Engineer: The target is a bacterial glycosyl hydrolase: MHKLLLHPAVPGRVYQRNHFGIYRSDDFGDTWYAIHGGLDSDFGFGMALDYGDPDTCYVVPLSAKQGAFRATEGAFRVYRWKGGKRGWTGLTRGLPKEGAYLNVLREGMSSDTLNPCGVYVGTGTGQVFHSADAGNSWRTLAEYLPPVLSVSATVV

The starting design is a 67-residue minibinder: SKVYIKIERPELREDGKTLEVFILVLDRNGYTVEQPYSKHENVSEEEAERIVEEEVKELEKRLKELN

Predicted structure:
Amino acid sequence: MHKLLLHPAVPGRVYQRNHFGIYRSDDFGDTWYAIHGGLDSDFGFGMALDYGDPDTCYVVPLSAKQGAFRATEGAFRVYRWKGGKRGWTGLTRGLPKEGAYLNVLREGMSSDTLNPCGVYVGTGTGQVFHSADAGNSWRTLAEYLPPVLSVSATVV
Amino acid sequence: SKVYIKIERPELREDGKTLEVFILVLDRNGYTVEQPYSKHENVSEEEAERIVEEEVKELEKRLKELN
């Protein structure tokens, strides 16, 4: 089990990342179906939800091919899943497209409760990326931090 | 409304005793307006949790008063 997230607005809706992939349950974890597929890798640790849209989640795929868990082929992407027919979309606008062998740990992703939601990604190499538009575009909020083990966002 | 982002549990420095707390405060448009930083030496993991909780509570109180 890498990460388990319950959606606060829909009873019984749970998202899970594990060693085999990414899964969703609509019945409090009694049954699961895979939602991975169409990603650079099904493996990774971080996950965040859109609290205003229970059919949306975000992940950062990782690969061990470079001798450590890093973004696949140095292309750092956040992927957004939309339930139904849309599936996964690779989100790259404002993120490093090459040479970016970054990692994101279990607690290195989060979202806020705004609409559209803010999404936040902290990396083991000291960056924090933020989208204020549910992942459509990104900015670097910080880039010289110590390794970012966790990032959380609170609306005040 | 403002959003603060706390970077909880930044790695204790290599000495296992140093906590650094990094917080970014964003305005409603997503731009950083404050970057609180604190450094605490000779702290245990339990103390580090308490310190982060206290700093966050004080920040939230101040930000709510500015709303």
């Amino acid at each position: 089990m890498h990460k388990l997230l319950l959606h606060p607005a829909v009873p019984g809706r749970v998202y899970q990342r594990n060693h085999f992939g990414i899964y969703r349950s609509d019945d409090f974890g009694d049954t699961w179906y895979a939602i991975h597929g169409g990603l650079d890798s099904d493996f990774g640790f971080g996950m965040a939800l859109d609290y205003g849209d229970p059919d949306t989640c975000y992940v950062v795929p990782l690969s061990a091919k470079q001798g450590a868990f890093r973004a696949t082929e140095g292309a750092f992407r956040v992927y957004r899943w939309k339930g139904g027919k849309r599936g996964w979309t690779g989100l790259t606008r404002g993120l490093p497209k090459e040479g970016a062998y970054l990692n994101v740990l279990r607690e290195g992703m989060s979202s806020d409760t705004l609409n559209p939601c803010g999404v936040y990604v902290g990396t083991g190499t000291g960056q924090v990326f933020h989208s204020a538009d549910a992942g459509n575009s990104w900015r670097t909020l910080a880039e010289y931090l110590p390794p970012v083990l966790s990032v959380s966002a609170t609306v005040v | 409304s403002k959003v603060y982002i706390k970077i909880e549990r930044p790695e204790l420095r290599e000495d296992g005793k140093t906590l650094e707390v990094f917080i970014l405060v964003l305005d409603r448009n997503g731009y950083t307006v404050e970057q609180p930083y604190s450094k605490h030496e000779n702290v245990s993991e339990e103390e580090a949790e308490r310190i982060v909780e206290e700093e966050v509570k004080e920040l939230e109180k101040r930000l709510k008063e500015l709303n």

How does it sit?

Analyst: Every structure and outcome here is computed, not measured. Residues numbered above 100 are the target's; the rest are the binder's. The binder's first strand pairs with a target strand, Lys2, Tyr4 and Lys6 making backbone hydrogen bonds to Val156, Thr154 and Ser152. Side chains from the first two strands cover a largely hydrophobic patch including Tyr120, Leu141 and Leu145. A loop reaches Arg139, and the helix ends against Val156. This design is the parent sequence until a variant outranks it.

Engineer: Tag the p.Gly30Gln variant: better, worse or tie.

Analyst: Far worse, by prediction. Gly30's loop backbone hydrogen-bonds to target Arg139, whereas the variant has no reliable pose. The loop may need a backbone shape that glycine adopts more easily than glutamine.

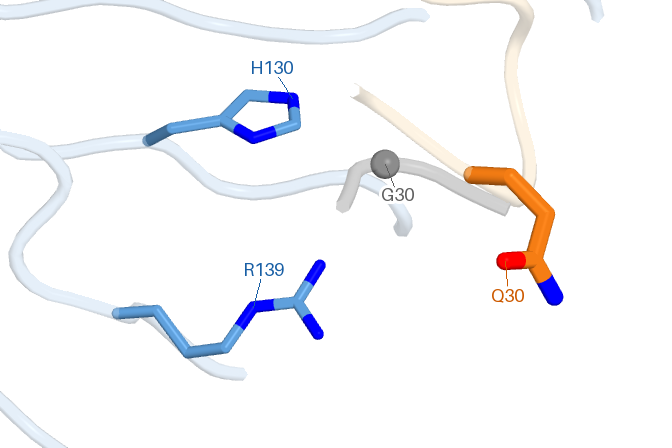
p.Gly30Gln overlaid on the parent's pose near His130 and Arg139, with the old side chain gray, the new one orange and target residues blue. The close-ups each come from a single predicted structure, whose polar contacts are dashed; the description keeps to bonds found in a majority of the models.

Engineer: Does p.Lys6Asn make this a weaker binder?

Analyst: Not weaker, just about equivalent in the prediction. Both residues bond backbone to backbone with target Ser152, which requires no particular side chain.

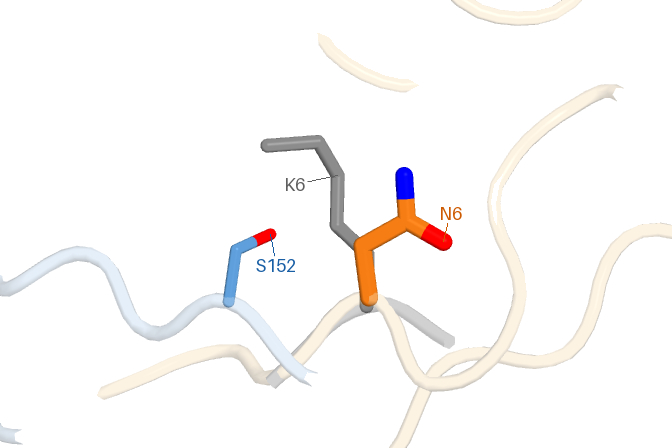
p.Lys6Asn beside target Ser152.

Engineer: Comment on whether p.Lys6Asn with p.Arg9His and p.His40Tyr favours binding.

Analyst: It is predicted to make little difference. Asn6 keeps the strand pairing, and His9 rests on Pro146 where Arg9 only grazes Leu149. Position 40, in the third strand, has no stable contact either way.

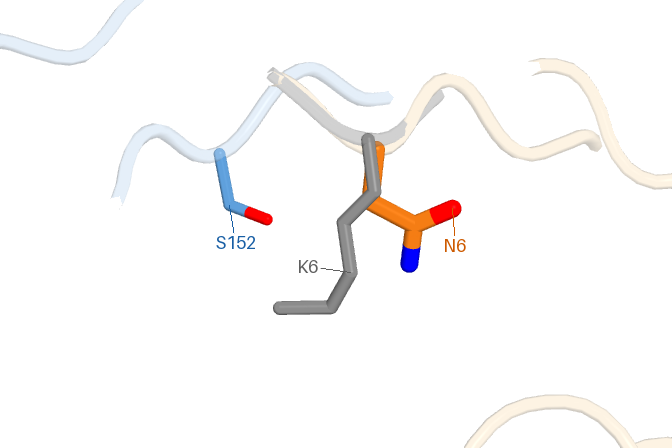
p.Lys6Asn with target Ser152.

Engineer: Can p.Leu63Ala out-bind the parent sequence?

Analyst: No, it is predicted to fall short. Leu63 in the helix lies against target Val156, and with alanine the pose becomes uncertain. A methyl group is probably too small to supply that hydrophobic packing.

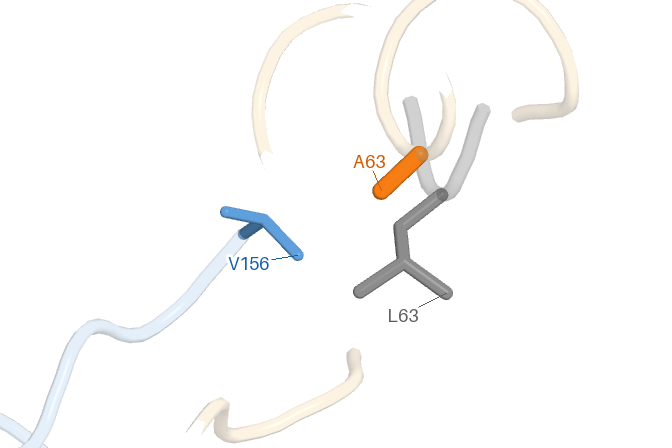
p.Leu63Ala near target Val156.

Engineer: Say whether p.Tyr4Phe, p.Ile5Lys, p.Lys6Arg and p.Glu58Arg together raise binding.

Analyst: They don't; they lower predicted binding. Positions 4 and 6 lose their backbone bonds to Thr154 and Ser152, and position 5 leaves Tyr120, with only glancing contacts remaining. Helix position 58 stays clear of the target. Lysine may suit the hydrophobic patch poorly, but its effect isn't isolated.

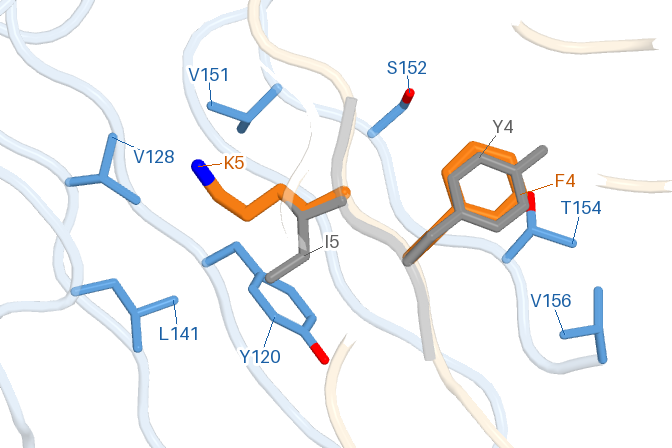
p.Tyr4Phe and p.Ile5Lys among target residues including Tyr120, Ser152 and Thr154.

Engineer: Is p.Glu20Lys an improvement or a regression?

Analyst: A predicted regression. Glu20, in the second strand, just brushes Pro146, and Lys20 makes no lasting contact. So small a loss hardly explains the result; the charge reversal might matter.

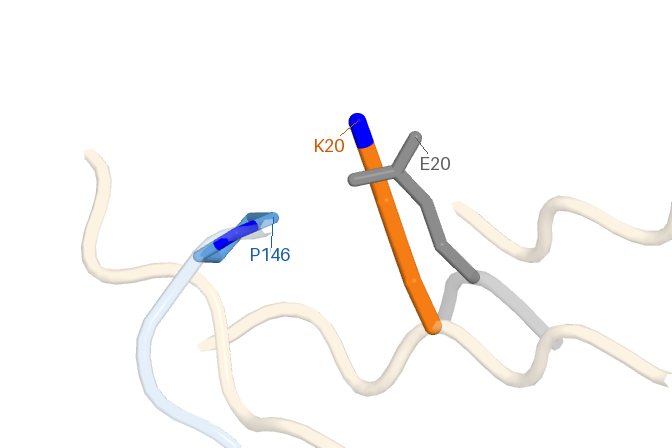
p.Glu20Lys near target Pro146.

Engineer: How would you tag p.Val3Lys?

Analyst: A predicted tie. Val3 sits against target Val155, while Lys3 merely skims Val156. That valine's packing seems dispensable.

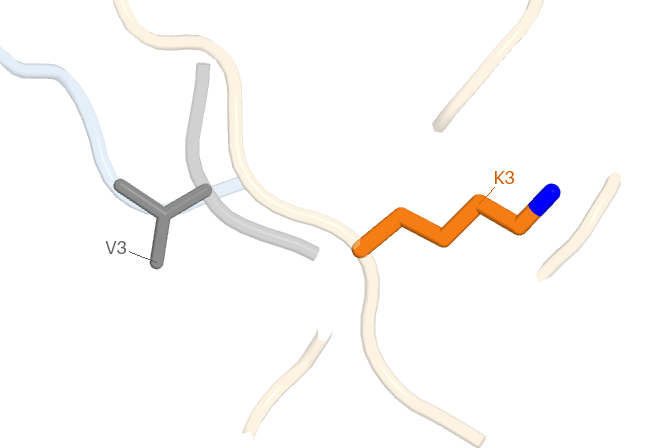
p.Val3Lys, with the old binder overlaid on the new pose and no target residue close enough to draw.

Engineer: I wonder whether p.Lys2Pro, p.Tyr4Leu, p.Ile5His and p.Leu63Glu make a weaker binder.

Analyst: Yes, a weaker one in the model. Pro2 and Leu4 retain their backbone bonds, and His5 still meets Tyr120. But Leu4 no longer packs against Thr154, Glu63 leaves Val156, and Asn67 loses its hydrogen bond there, although Glu60 moves in. Losing Leu63 may contribute, as the alanine result suggests.

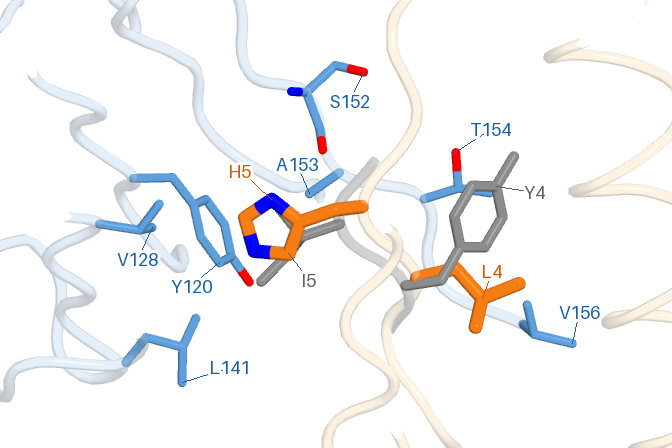
p.Ile5His and p.Tyr4Leu with target residues including Tyr120, Thr154 and Val156.

Engineer: Do p.Val3Ala, p.Lys6Asn, p.Pro10Ala and p.Gln35Leu favour or disfavour binding?

Analyst: They favour predicted binding, and this variant becomes the parent sequence. Ala3 lightly touches a region including Leu114, Tyr120 and Val155. Asn6 adds hydrogen bonds to Ser152 and Thr154, whose hydroxyls suit an amide. Ala10 gives up a faint touch on Leu149, and loop position 35 stays out of contact.

Elsewhere, Ile5 gains Leu141, Lys2 packs against Val156 and Arg9 bonds to Pro147's backbone, while Phe22's packing and Tyr4's against Thr154 are lost. The strand may settle differently, but no single mutation earns the credit, and Asn6 alone only ties.

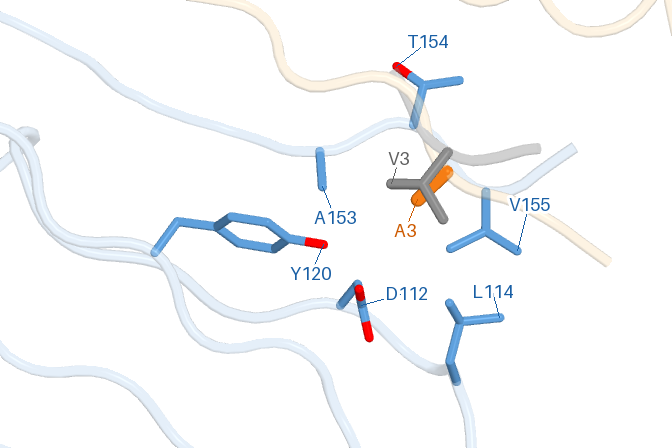
p.Val3Ala among target residues including Leu114, Tyr120 and Val155.

Engineer: Can p.Tyr4Gln, p.Glu60Gln, p.Lys64Trp and p.Asn67Ile together out-bind this parent sequence?

Analyst: No, the prediction falls far short, with no trustworthy pose. In the parent sequence, Tyr4 and Lys64 lie against Val156, Asn67 brushes it, and Glu60 meets Thr154. Changing them all may disrupt how strand and helix enclose the target's end.

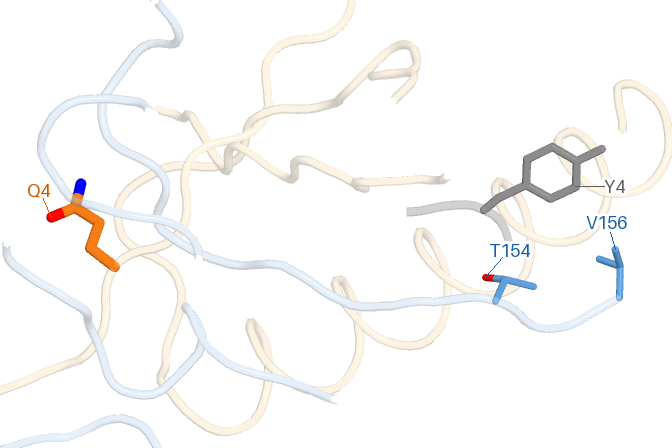
p.Tyr4Gln overlaid on the parent's pose near Thr154 and Val156.

Engineer: Do p.Ala3Ile, p.Asn29Leu and p.Leu63Gln raise binding?

Analyst: They don't; predicted binding drops sharply, and the placement is unreliable. Isoleucine might crowd Ala3's spot near Tyr120, and the loop loses polar Asn29 beside Arg139 and Leu141. Glutamine also replaces hydrophobic Leu63, now against Thr154. Their effects can't be separated.

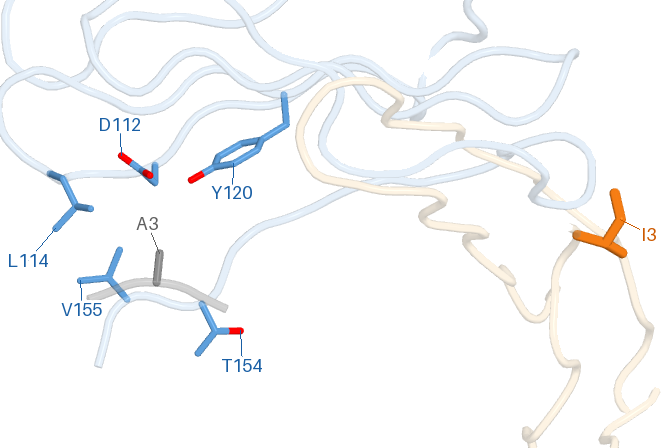
p.Ala3Ile overlaid on the parent's pose near Leu114, Tyr120 and Val155.

Engineer: Are p.Ile5Lys, p.Glu8Ile, p.Arg28Lys and p.Lys64Glu an improvement or a regression?

Analyst: A large predicted regression, without a dependable pose. The parent sequence has Ile5 on Tyr120 and Leu141, Glu8 paired with Ser150, Arg28 hydrogen-bonded and packed against His130, and Lys64 on Val156. A charge at position 5 is again a suspect, though only one of several.

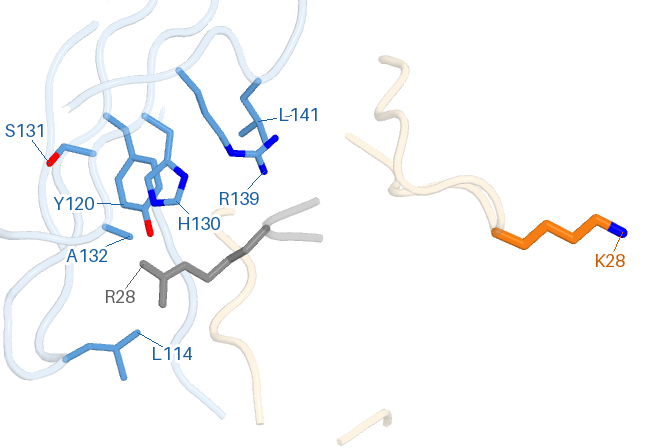
p.Arg28Lys overlaid on the parent's pose near His130, Arg139 and Leu141.

Engineer: Tag the variant with p.Tyr4Trp, p.Glu8Ala, p.Glu60Thr and p.Leu63Ala.

Analyst: Far worse in the prediction, with no settled position on the target. Tyr4 and Glu8 belong to the paired strand, while Glu60 and Leu63 cover Thr154. Shortening both helix residues may strip that cover, and tryptophan may be too bulky beside Val156.

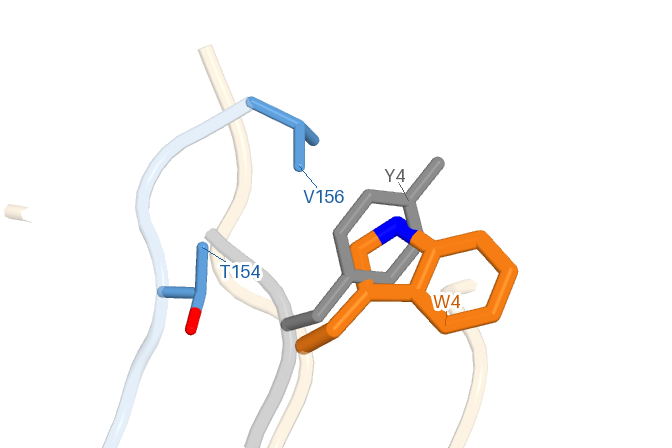
p.Tyr4Trp near target Thr154 and Val156.

Engineer: Might p.Glu34Phe weaken the binder?

Analyst: Not weaker; predicted stronger, in fact, so it joins the parent sequence. Neither side chain at this loop position holds a target contact. Arg9 gains packing against Pro146 and Lys2 loses its packing against Val156. The contacts don't explain the gain, which may be indirect.

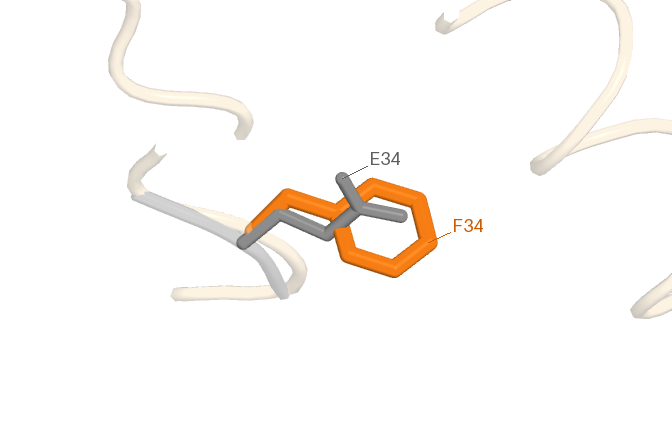
p.Glu34Phe, with no target residue close enough to draw.

Engineer: Comment on p.Ile7Thr, p.Glu8Gln, p.Ala10Arg and p.Leu24Phe together.

Analyst: They strongly disfavour predicted binding. Ile7 nestles against Val128, Leu145 and Val148, whereas Thr7 meets only Val148 and Val151. Gln8 extends backbone pairing to Leu149 but drops Glu8's other hydrogen bonds to Ser150 and Ser152. Position 10 still grazes Leu149, and Phe24 settles on Leu145 and Pro146, which Leu24 scarcely approaches.

Asn6's bond to Thr154 and Arg28's packing against His130 also go. A smaller, polar residue at position 7 plausibly costs hydrophobic burial, though it isn't tested alone.

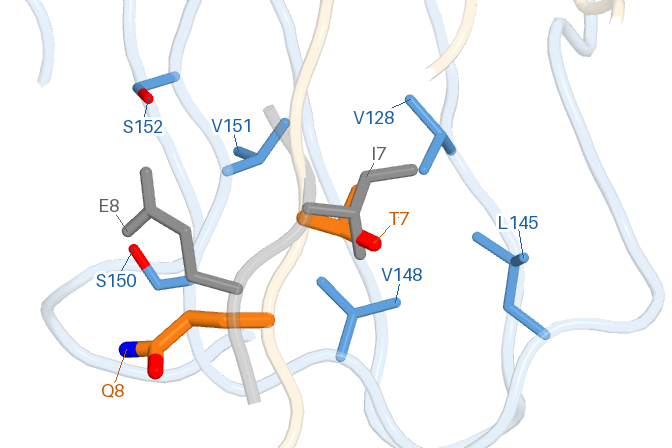
p.Glu8Gln and p.Ile7Thr with target residues including Val128, Leu145 and Ser150.

Engineer: Can p.Glu8Val, p.Arg9His and p.Glu14Lys out-bind the parent sequence?

Analyst: Yes, by prediction, and all are carried forward. Val8 gives up Glu8's side-chain contacts but pairs with both Leu149 and Ser150; valine generally suits strands. His9 keeps Arg9's bond to Pro147's backbone and packs against Pro147 as well as Pro146, a reasonable fit for a flat ring. Loop position 14 stays out of contact.

Glu49 gains a salt bridge to Arg106, Lys64 shifts from Val156 to Thr154, and Arg28 stops packing against His130. Credit belongs to the combination, since His9 also appears in an earlier tie.

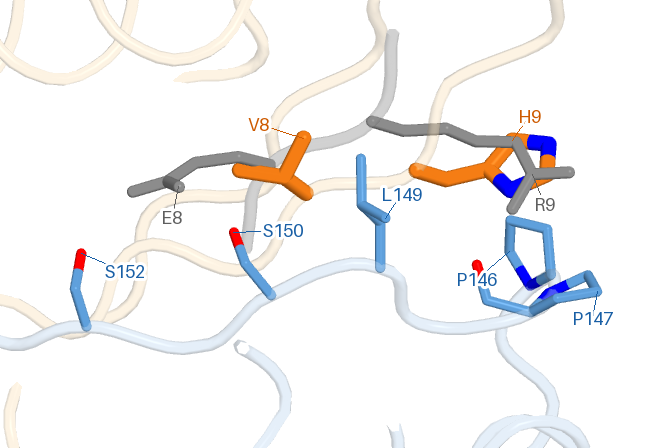
p.Glu8Val and p.Arg9His beside target Pro146, Pro147, Leu149, Ser150 and Ser152.

Engineer: Which design is best overall?

Analyst: That last variant, predicted to bind far better than the start, with a confidently modelled interface: SKAYINIVHAELRKDGKTLEVFILVLDRNGYTVFLPYSKHENVSEEEAERIVEEEVKELEKRLKELN

It carries p.Val3Ala, p.Lys6Asn, p.Glu8Val, p.Arg9His, p.Pro10Ala, p.Glu14Lys, p.Glu34Phe and p.Gln35Leu.

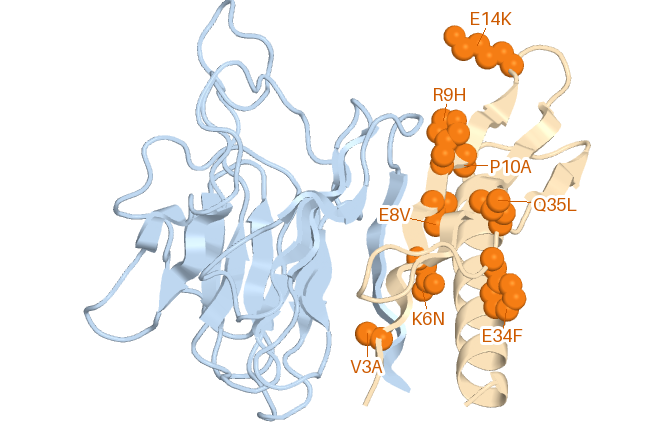
The whole final complex, with the target pale blue, the binder pale orange and side chains that differ from the start as orange spheres.

Engineer: What does this target want from a binder?

Analyst: The predictions favour a strand whose positions 2, 4, 6 and 8 pair with the target's backbone from Val156 to Leu149. Between them, hydrophobic Ile5 and Ile7 cover Tyr120, Val128, Leu141, Leu145 and Val148, helped by Leu26. The best design also has Tyr4 against Val156, a small residue at 3, an amide at 6 for Ser152 and Thr154, and a ring at 9 for the prolines, though none is shown to help alone.

Around that strand, Arg28's backbone bonds to Arg139, acidic Glu49 meets Arg106, and Glu60, Leu63 and Lys64 cover Thr154, with Asn67 on Val156. Phenylalanine is favoured at 34 despite making no steady contact.

Single mutations argue against glutamine at 30, alanine at 63 and lysine at 20. Combined mutations suggest, less firmly, avoiding replacements for Tyr4 and polar or charged side chains at 5, 7 and 63.